Q: What is the target, and where does the binder sit?

A: The target is bacterial uL18, a protein of the large ribosomal subunit. A helical minibinder of 91 residues lies across its beta strands and the neighbouring loops and helix. All structures and effects here are computed, by comparing predicted interfaces, and none is measured.

Q: The target sequence is: MITKVDRNAVRKKRHARVRKKIFGTAERPRLNVFRSNKHIYAQIIDDMKAVTIVSASTLDKEFDLESTGNIEAAKKVGELVAKRALEKGIKKVVFDRGGYLYHGRVKALADAAREAGLEF

The starting binder is: MKERLLRELEELERSDDFKRKAREARKLAYYIARRVLEEGDDEARRDKTNRYVSQVFGYVYVVDLEDDEEEKRKYFRRAVRKLRRLVELLQ

Backbone model:
Amino acid sequence: MITKVDRNAVRKKRHARVRKKIFGTAERPRLNVFRSNKHIYAQIIDDMKAVTIVSASTLDKEFDLESTGNIEAAKKVGELVAKRALEKGIKKVVFDRGGYLYHGRVKALADAAREAGLEF
Amino acid sequence: MKERLLRELEELERSDDFKRKAREARKLAYYIARRVLEEGDDEARRDKTNRYVSQVFGYVYVVDLEDDEEEKRKYFRRAVRKLRRLVELLQ
Repeated sequence: MITKVDRNAVRKKRHARVRKKIFGTAERPRLNVFRSNKHIYAQIIDDMKAVTIVSASTLDKEFDLESTGNIEAAKKVGELVAKRALEKGIKKVVFDRGGYLYHGRVKALADAAREAGLEF
Repeated sequence: MKERLLRELEELERSDDFKRKAREARKLAYYIARRVLEEGDDEARRDKTNRYVSQVFGYVYVVDLEDDEEEKRKYFRRAVRKLRRLVELLQ
């Protein structure tokens, strides 16, 4: 006898595959970098649920920065977002350089996040 | 479907409810991106789509953090511009 396929389960699997193709997953969420003129921002995003899990930026009150647009500020943001991710049990991420070149502030953020314990 | 989405974006942009705007913008980014990639999914198209979604998330993150309403509106307009770029990828 051929059992009826669970159409709801099949549909959910297909949607999950499409979301994986776009971005990361709940098990390996996406570390995204965004830069404005004066600030740098990092988000760790669960692309399956369409939510930001943790974030950090040069706007965080924890920082007492003389300048928000330099390499040192980017390192601090990378370190903080990594700490916050690890506190939630997130260790493996997919790095998304946000359309920026992998150097300067973007690279500094990524390197600091790795040094703080994120794997990517 | 493009015309409906563009009207929806215009209505959302005019709203004064920034928490709802940011939430809805995130949802719309994924909805449109999924539709774009269902129509055709090659590496270049996927990369462009992913980049626009990431930029929407970046701009609405700034909207969430800013206290000044004028700055919130400025950054939300930028998020809508990226959402419009996603809509333009649809047939």

Which residues make up the site?

A: The target offers nonpolar surface at Ile22, Phe23, Ile45 and Ala50, and an aromatic patch at Phe34 and Tyr41. Its polar groups include Arg30, Gln43, Asp47, Thr52, Ser55 and Asp96. The binder meets these with its second and third helices.

Q: What does p.Gly58Trp do in the binder's third helix?

A: The mutant is predicted to bind more weakly, so the starting design remains the current lead. Gly58 only grazes target Phe34 and Gln43, and with tryptophan the binder cannot be placed reliably. There is probably too little room for an indole ring.

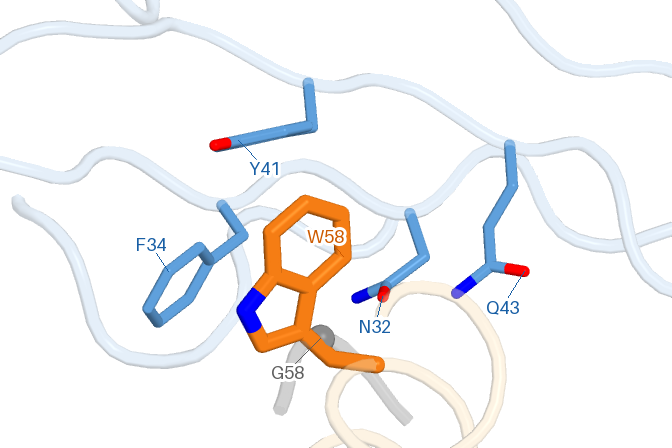
The p.Gly58Trp substitution, with the old residue in gray, the new one in orange, and target Asn32, Phe34, Tyr41 and Gln43 in blue. Throughout, dashed lines are the polar contacts of just the one model drawn; the discussion ignores those that don't recur across predictions.

Q: And p.Tyr61Leu, a turn further along?

A: That gives a large predicted gain and becomes the current lead. Leucine keeps the tyrosine's packing against target Tyr41, Gln43 and Ser55, but gives up hydrogen bonds to Ser55 and the Ala56 backbone. Binder Leu65 also leaves target Leu59. A smaller aliphatic side chain seems to fit well enough to outweigh those losses.

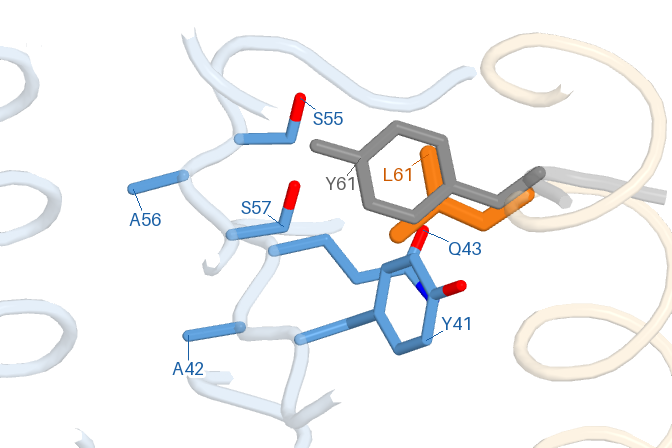
The p.Tyr61Leu substitution beside target Tyr41, Gln43, Ser55 and Ala56.

Q: What about p.Tyr30Ile, in the second helix?

A: Predicted affinity increases, and the current lead now carries both Ile30 and Leu61. Isoleucine rests against target Phe23, Asp47 and Ala50 as tyrosine does, without the hydrogen bonds to target Arg30 and Asp47. Binder Tyr75 loses contact with target Ser36. Compact nonpolar packing again appears to matter more than a hydroxyl.

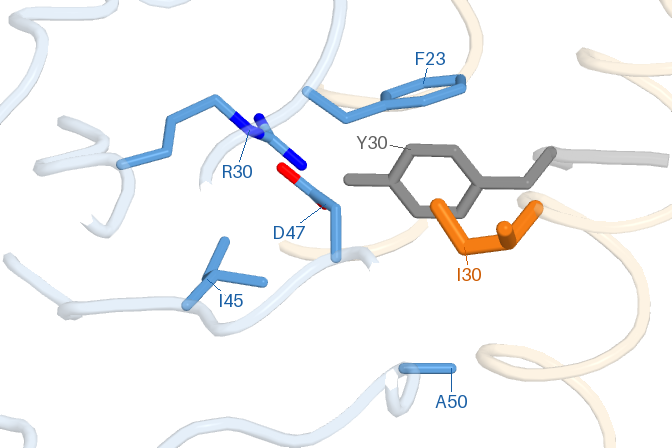
The p.Tyr30Ile substitution with target Phe23, Arg30, Asp47 and Ala50.

Q: How does p.Gln55Glu fare in the third helix?

A: Predicted binding is essentially unchanged, and the substitution is not kept. Neither side chain makes lasting contact with the target, so the added charge presumably has little to act on.

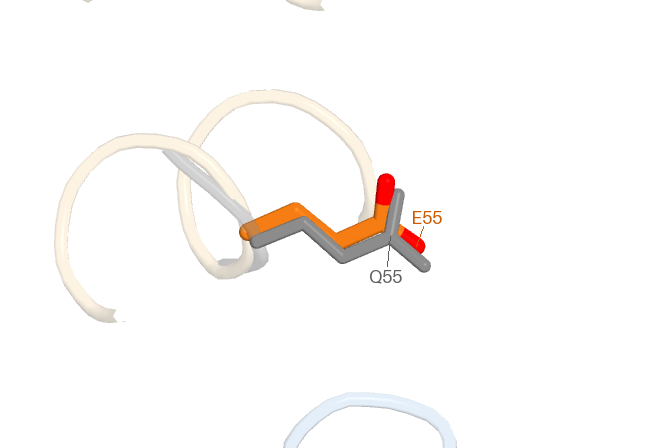
The p.Gln55Glu substitution, with no target residue near enough to draw.

Q: What happens with p.Leu37Val, in the second helix?

A: The modelled interface is about as good as before, so Leu37 stays. Leucine brushes target Arg14 and Val18, whereas valine packs against Val18. That firmer hydrophobic contact brings no evident benefit.

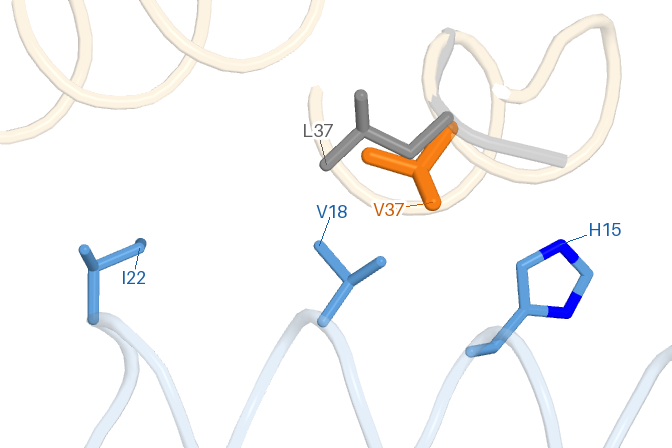
The p.Leu37Val substitution near target His15, Val18 and Ile22.

Q: And p.Phe57Ser, in the third helix?

A: Predicted affinity holds about level, and the current lead keeps Phe57. Serine retains the backbone hydrogen bond to target Gln43 but loses the ring's packing on Ile45 and Ala50. It bonds to target Arg30, while binder Ser54 lets go of that arginine and touches target Gly98. Binder Ile30 also loses target Ala50. The new polar contact may offset these losses.

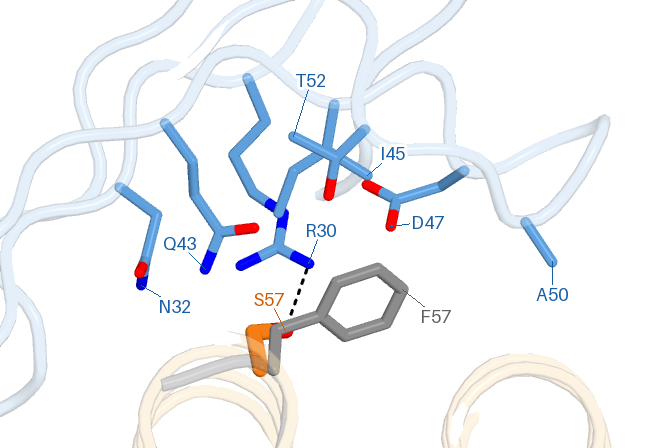
The p.Phe57Ser substitution among target Arg30, Gln43, Ile45 and Ala50.

Q: What is the effect of p.Glu38Leu, in the second helix?

A: There is no clear predicted gain or loss, and Glu38 is retained. A backbone hydrogen bond to target Arg14 gives way to glancing contact with Arg14 and Val18, which suggests that the bond contributes little.

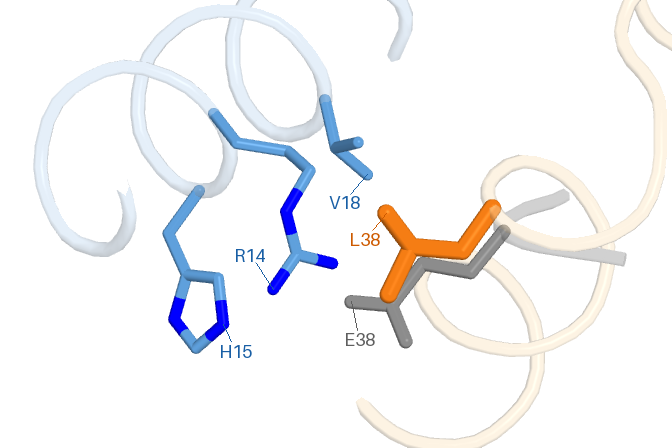
The p.Glu38Leu substitution near target Arg14, His15 and Val18.

Q: What if p.Leu61Tyr puts the starting residue back?

A: The modelled interface deteriorates sharply, so Leu61 stays. Tyrosine keeps the same packing partners, adds target Ser57 and regains its hydrogen bond to target Ser55. Elsewhere, binder Ser54 gains target Asn32 and binder Leu65 regains target Leu59, while binder Arg26 and Phe57 lose target Thr52 and Ala50, respectively. The larger ring may seat the helices less favorably despite its extra contacts.

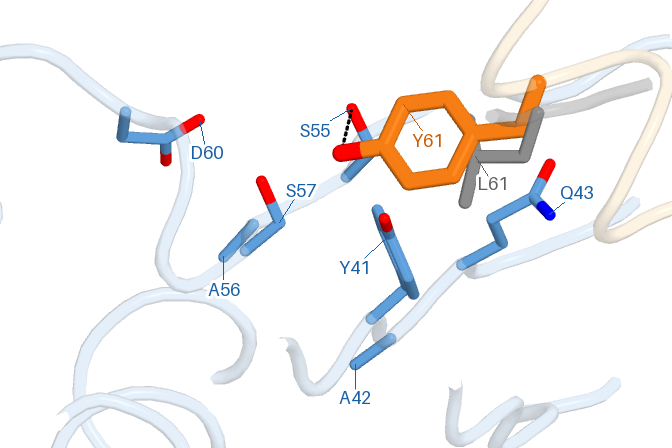
The p.Leu61Tyr substitution beside target Tyr41, Gln43, Ser55 and Ser57.

Q: How about p.Ile30Lys?

A: This mutant is predicted to bind far more weakly and is dropped. Of isoleucine's target partners, Phe23, Asp47 and Ala50, lysine keeps only Ala50, and the binder shifts position. No salt bridge to Asp47 appears, so the spot seems to call for nonpolar packing despite the nearby acid.

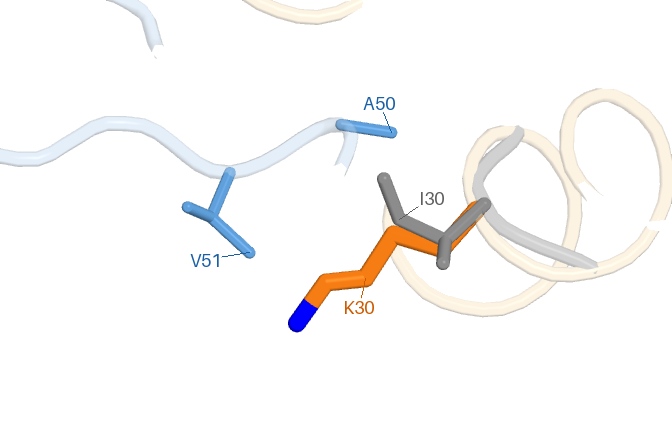
The p.Ile30Lys substitution near target Ala50 and Val51, with the old binder overlaid on the new pose.

Q: What does p.Val62Phe do in the third helix?

A: It brings a large predicted loss, and Val62 stays. Valine nestles against target Phe34 and Tyr41, whereas the mutant has no dependable bound arrangement. As at binder position 58, a large ring probably crowds this aromatic patch.

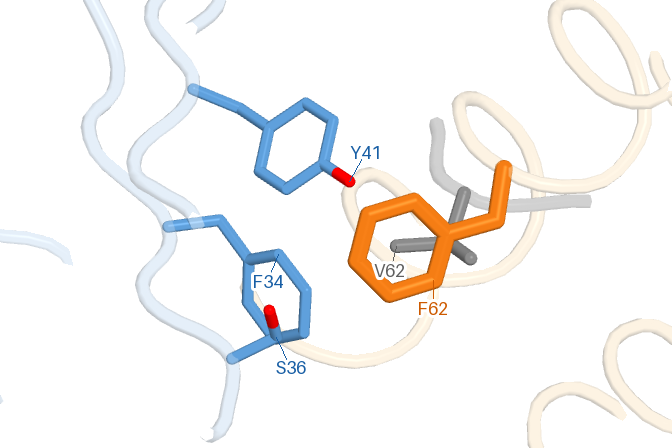
The p.Val62Phe substitution with target Phe34, Ser36 and Tyr41.

Q: And p.Phe57Val?

A: Predicted affinity decreases, so the current lead stands. Valine keeps target Ile45 and the backbone bond to Gln43, but not Ala50. Binder Arg26, Ile30 and Ser54 lose target Thr52, Ala50 and Arg30, respectively, though the second helix finds new contacts at target Met48 and Ala50. Unlike serine, valine cannot offer target Arg30 a replacement hydrogen bond, which may explain the difference.

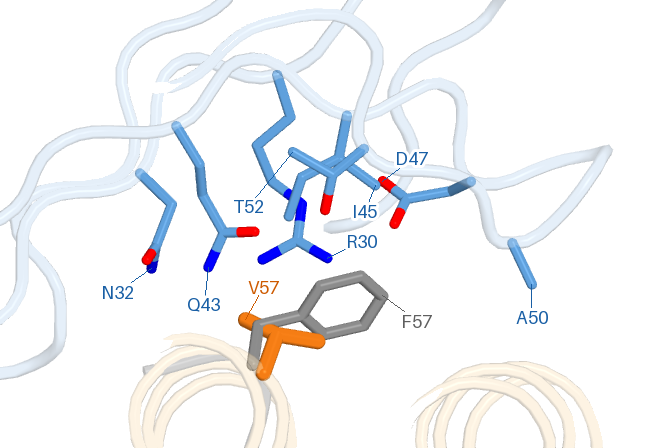
The p.Phe57Val substitution among target Arg30, Gln43, Ile45 and Ala50.

Q: What comes of p.Ser54Lys, in the third helix?

A: It is predicted to destabilize the complex greatly and is set aside. Serine hydrogen-bonds to target Arg30 and Asp96. Lysine packs against Asp96 and forms a salt bridge with it, but no longer engages Arg30. A long, positive side chain beside that arginine may cost more than the bridge returns.

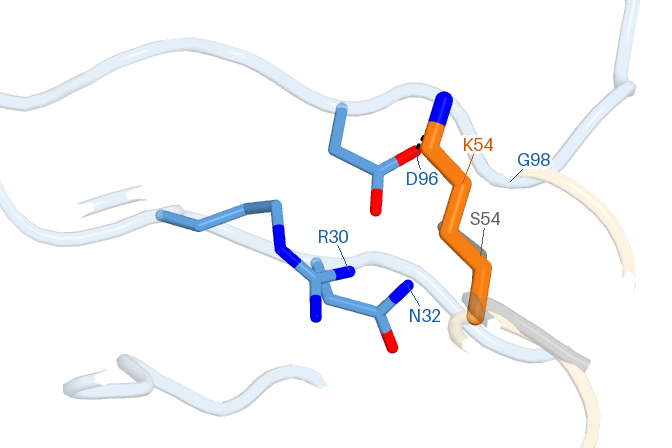
The p.Ser54Lys substitution with target Arg30, Asn32, Asp96 and Gly98.

Q: And the opposite charge, p.Ser54Asp?

A: Predicted binding is much the same, so Ser54 remains. Aspartate replaces serine's hydrogen bonds with a salt bridge to target Arg30, but sits near the negative Asp96. Attraction and repulsion plausibly cancel, whereas a neutral hydroxyl suits both neighbours.

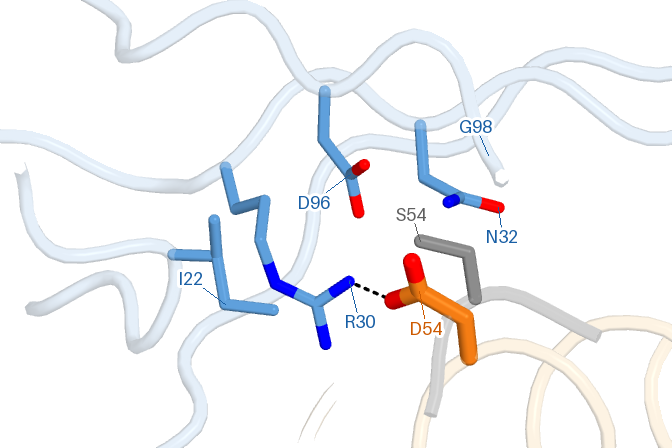
The p.Ser54Asp substitution with target Arg30, Asn32 and Asp96.

Q: How does p.Arg26Tyr fare in the second helix?

A: Predicted affinity falls steeply, and Arg26 is kept. Both residues lie against target Ala50, but tyrosine hydrogen-bonds to Gln43 instead of Thr52. Binder Ser54 gains target Gly98, yet binder Ile30 and Phe57 lose target Ala50, and Leu61 loses target Ser55. The rigid ring seems to disturb packing well beyond its own position.

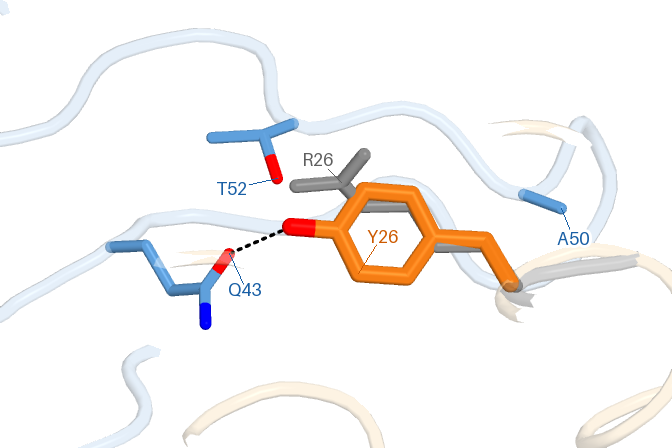
The p.Arg26Tyr substitution beside target Gln43, Ala50 and Thr52.

Q: What about p.Arg26Gln?

A: The mutant is predicted to bind more weakly and is not carried forward. Glutamine only skims target Ala50 and Thr52, and new hydrogen bonds from binder Arg23 to the target backbone at Lys49 and Ala50 apparently fail to compensate. Both replacements suggest that arginine's reach to Thr52 matters.

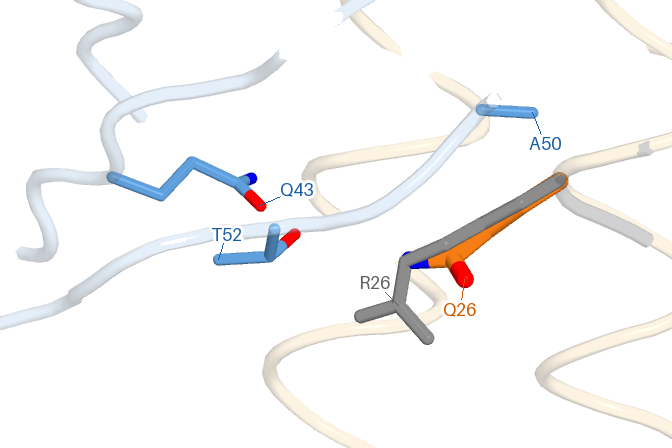
The p.Arg26Gln substitution beside target Gln43, Ala50 and Thr52.

Q: What happens with p.Phe57Arg?

A: The modelled interface deteriorates severely, so Phe57 stays. Arginine keeps the contacts with target Gln43 and Ile45, and trades Ala50 for a salt bridge to Asp47 and a hydrogen bond to Thr52. As with valine, binder Arg26, Ile30 and Ser54 lose target Thr52, Ala50 and Arg30. The new arginine may compete with binder Arg26 and bring unwelcome positive charge near target Arg30.

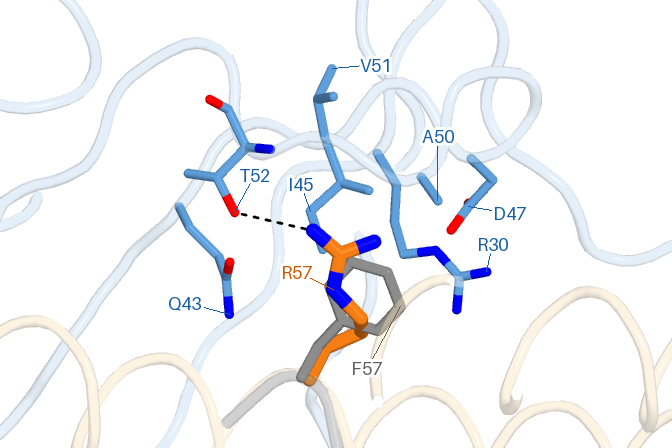
The p.Phe57Arg substitution among target Arg30, Ile45, Asp47 and Thr52.

Q: And p.Leu65Gln, in the third helix?

A: That is a predicted loss, and the current lead keeps Leu65. Packing against target Tyr41 is exchanged for hydrogen bonds to target Ser55 and Ser57. Such bonds compete with water and probably return less than covering the aromatic ring does.

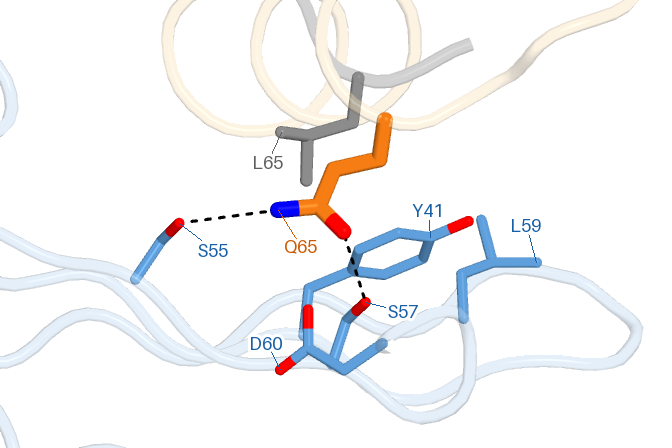
The p.Leu65Gln substitution near target Tyr41, Ser55 and Ser57.

Q: What does p.Glu38Gln do?

A: It leaves predicted affinity about where it is and is not adopted. The backbone hydrogen bond to target Arg14 disappears, and glutamine finds no persistent partner. As with leucine here, that bond looks dispensable.

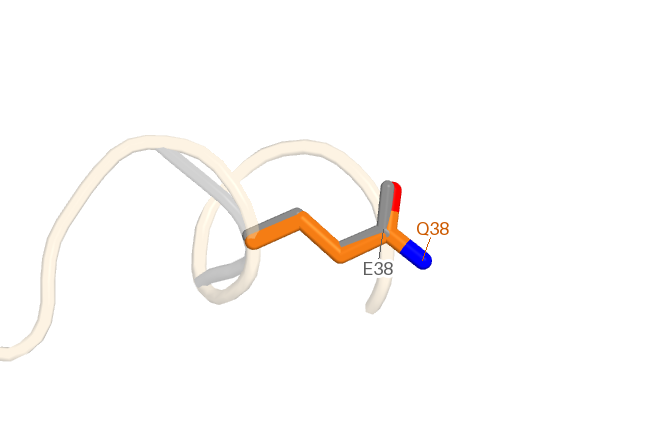
The p.Glu38Gln substitution, with the old binder overlaid on the new pose and no target residue near enough to draw.

Q: Which design is best overall?

A: The one carrying p.Tyr30Ile and p.Tyr61Leu. It is predicted to bind far more tightly than the starting design, and its interface is modelled with confidence.

Its sequence is: MKERLLRELEELERSDDFKRKAREARKLAIYIARRVLEEGDDEARRDKTNRYVSQVFGYVLVVDLEDDEEEKRKYFRRAVRKLRRLVELLQ

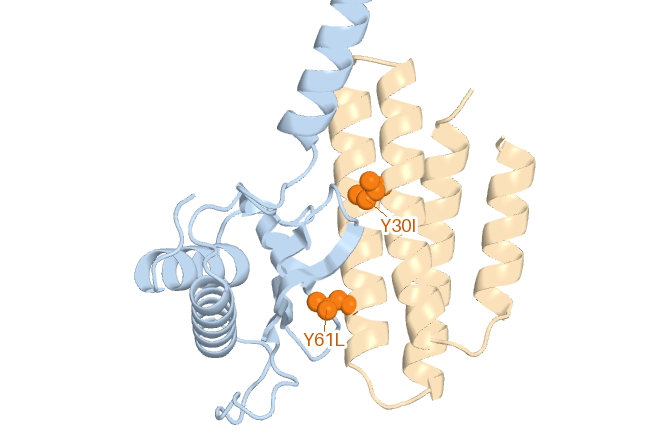
The whole final complex, with the target in pale blue, the binder in pale orange, and binder Ile30 and Leu61 as orange spheres.

Q: So what does this target want from a binder?

A: The predictions favor medium-sized aliphatic side chains over tyrosine at binder position 30, against target Phe23 and Ala50, and at 61, against target Tyr41, Gln43 and Ser55. Around target Phe34 and Tyr41, they favor tiny Gly58, compact Val62 and nonpolar Leu65 on the binder. The preferred polar contacts run from binder Arg26 to target Thr52, and from binder Ser54 to target Arg30 and Asp96, with aspartate tolerated at 54. Binder position 57 accepts phenylalanine for packing or serine for hydrogen bonding, while 37, 38 and 55 are indifferent to the substitutions tried.

The predictions disfavor large rings at binder positions 26, 58, 61 and 62, positive charge at 30, 54 and 57, valine at 57, and glutamine at 26 or 65. In these models, a new hydrogen bond or salt bridge does not improve a design when it comes at the cost of snug packing or a neighbour's contacts.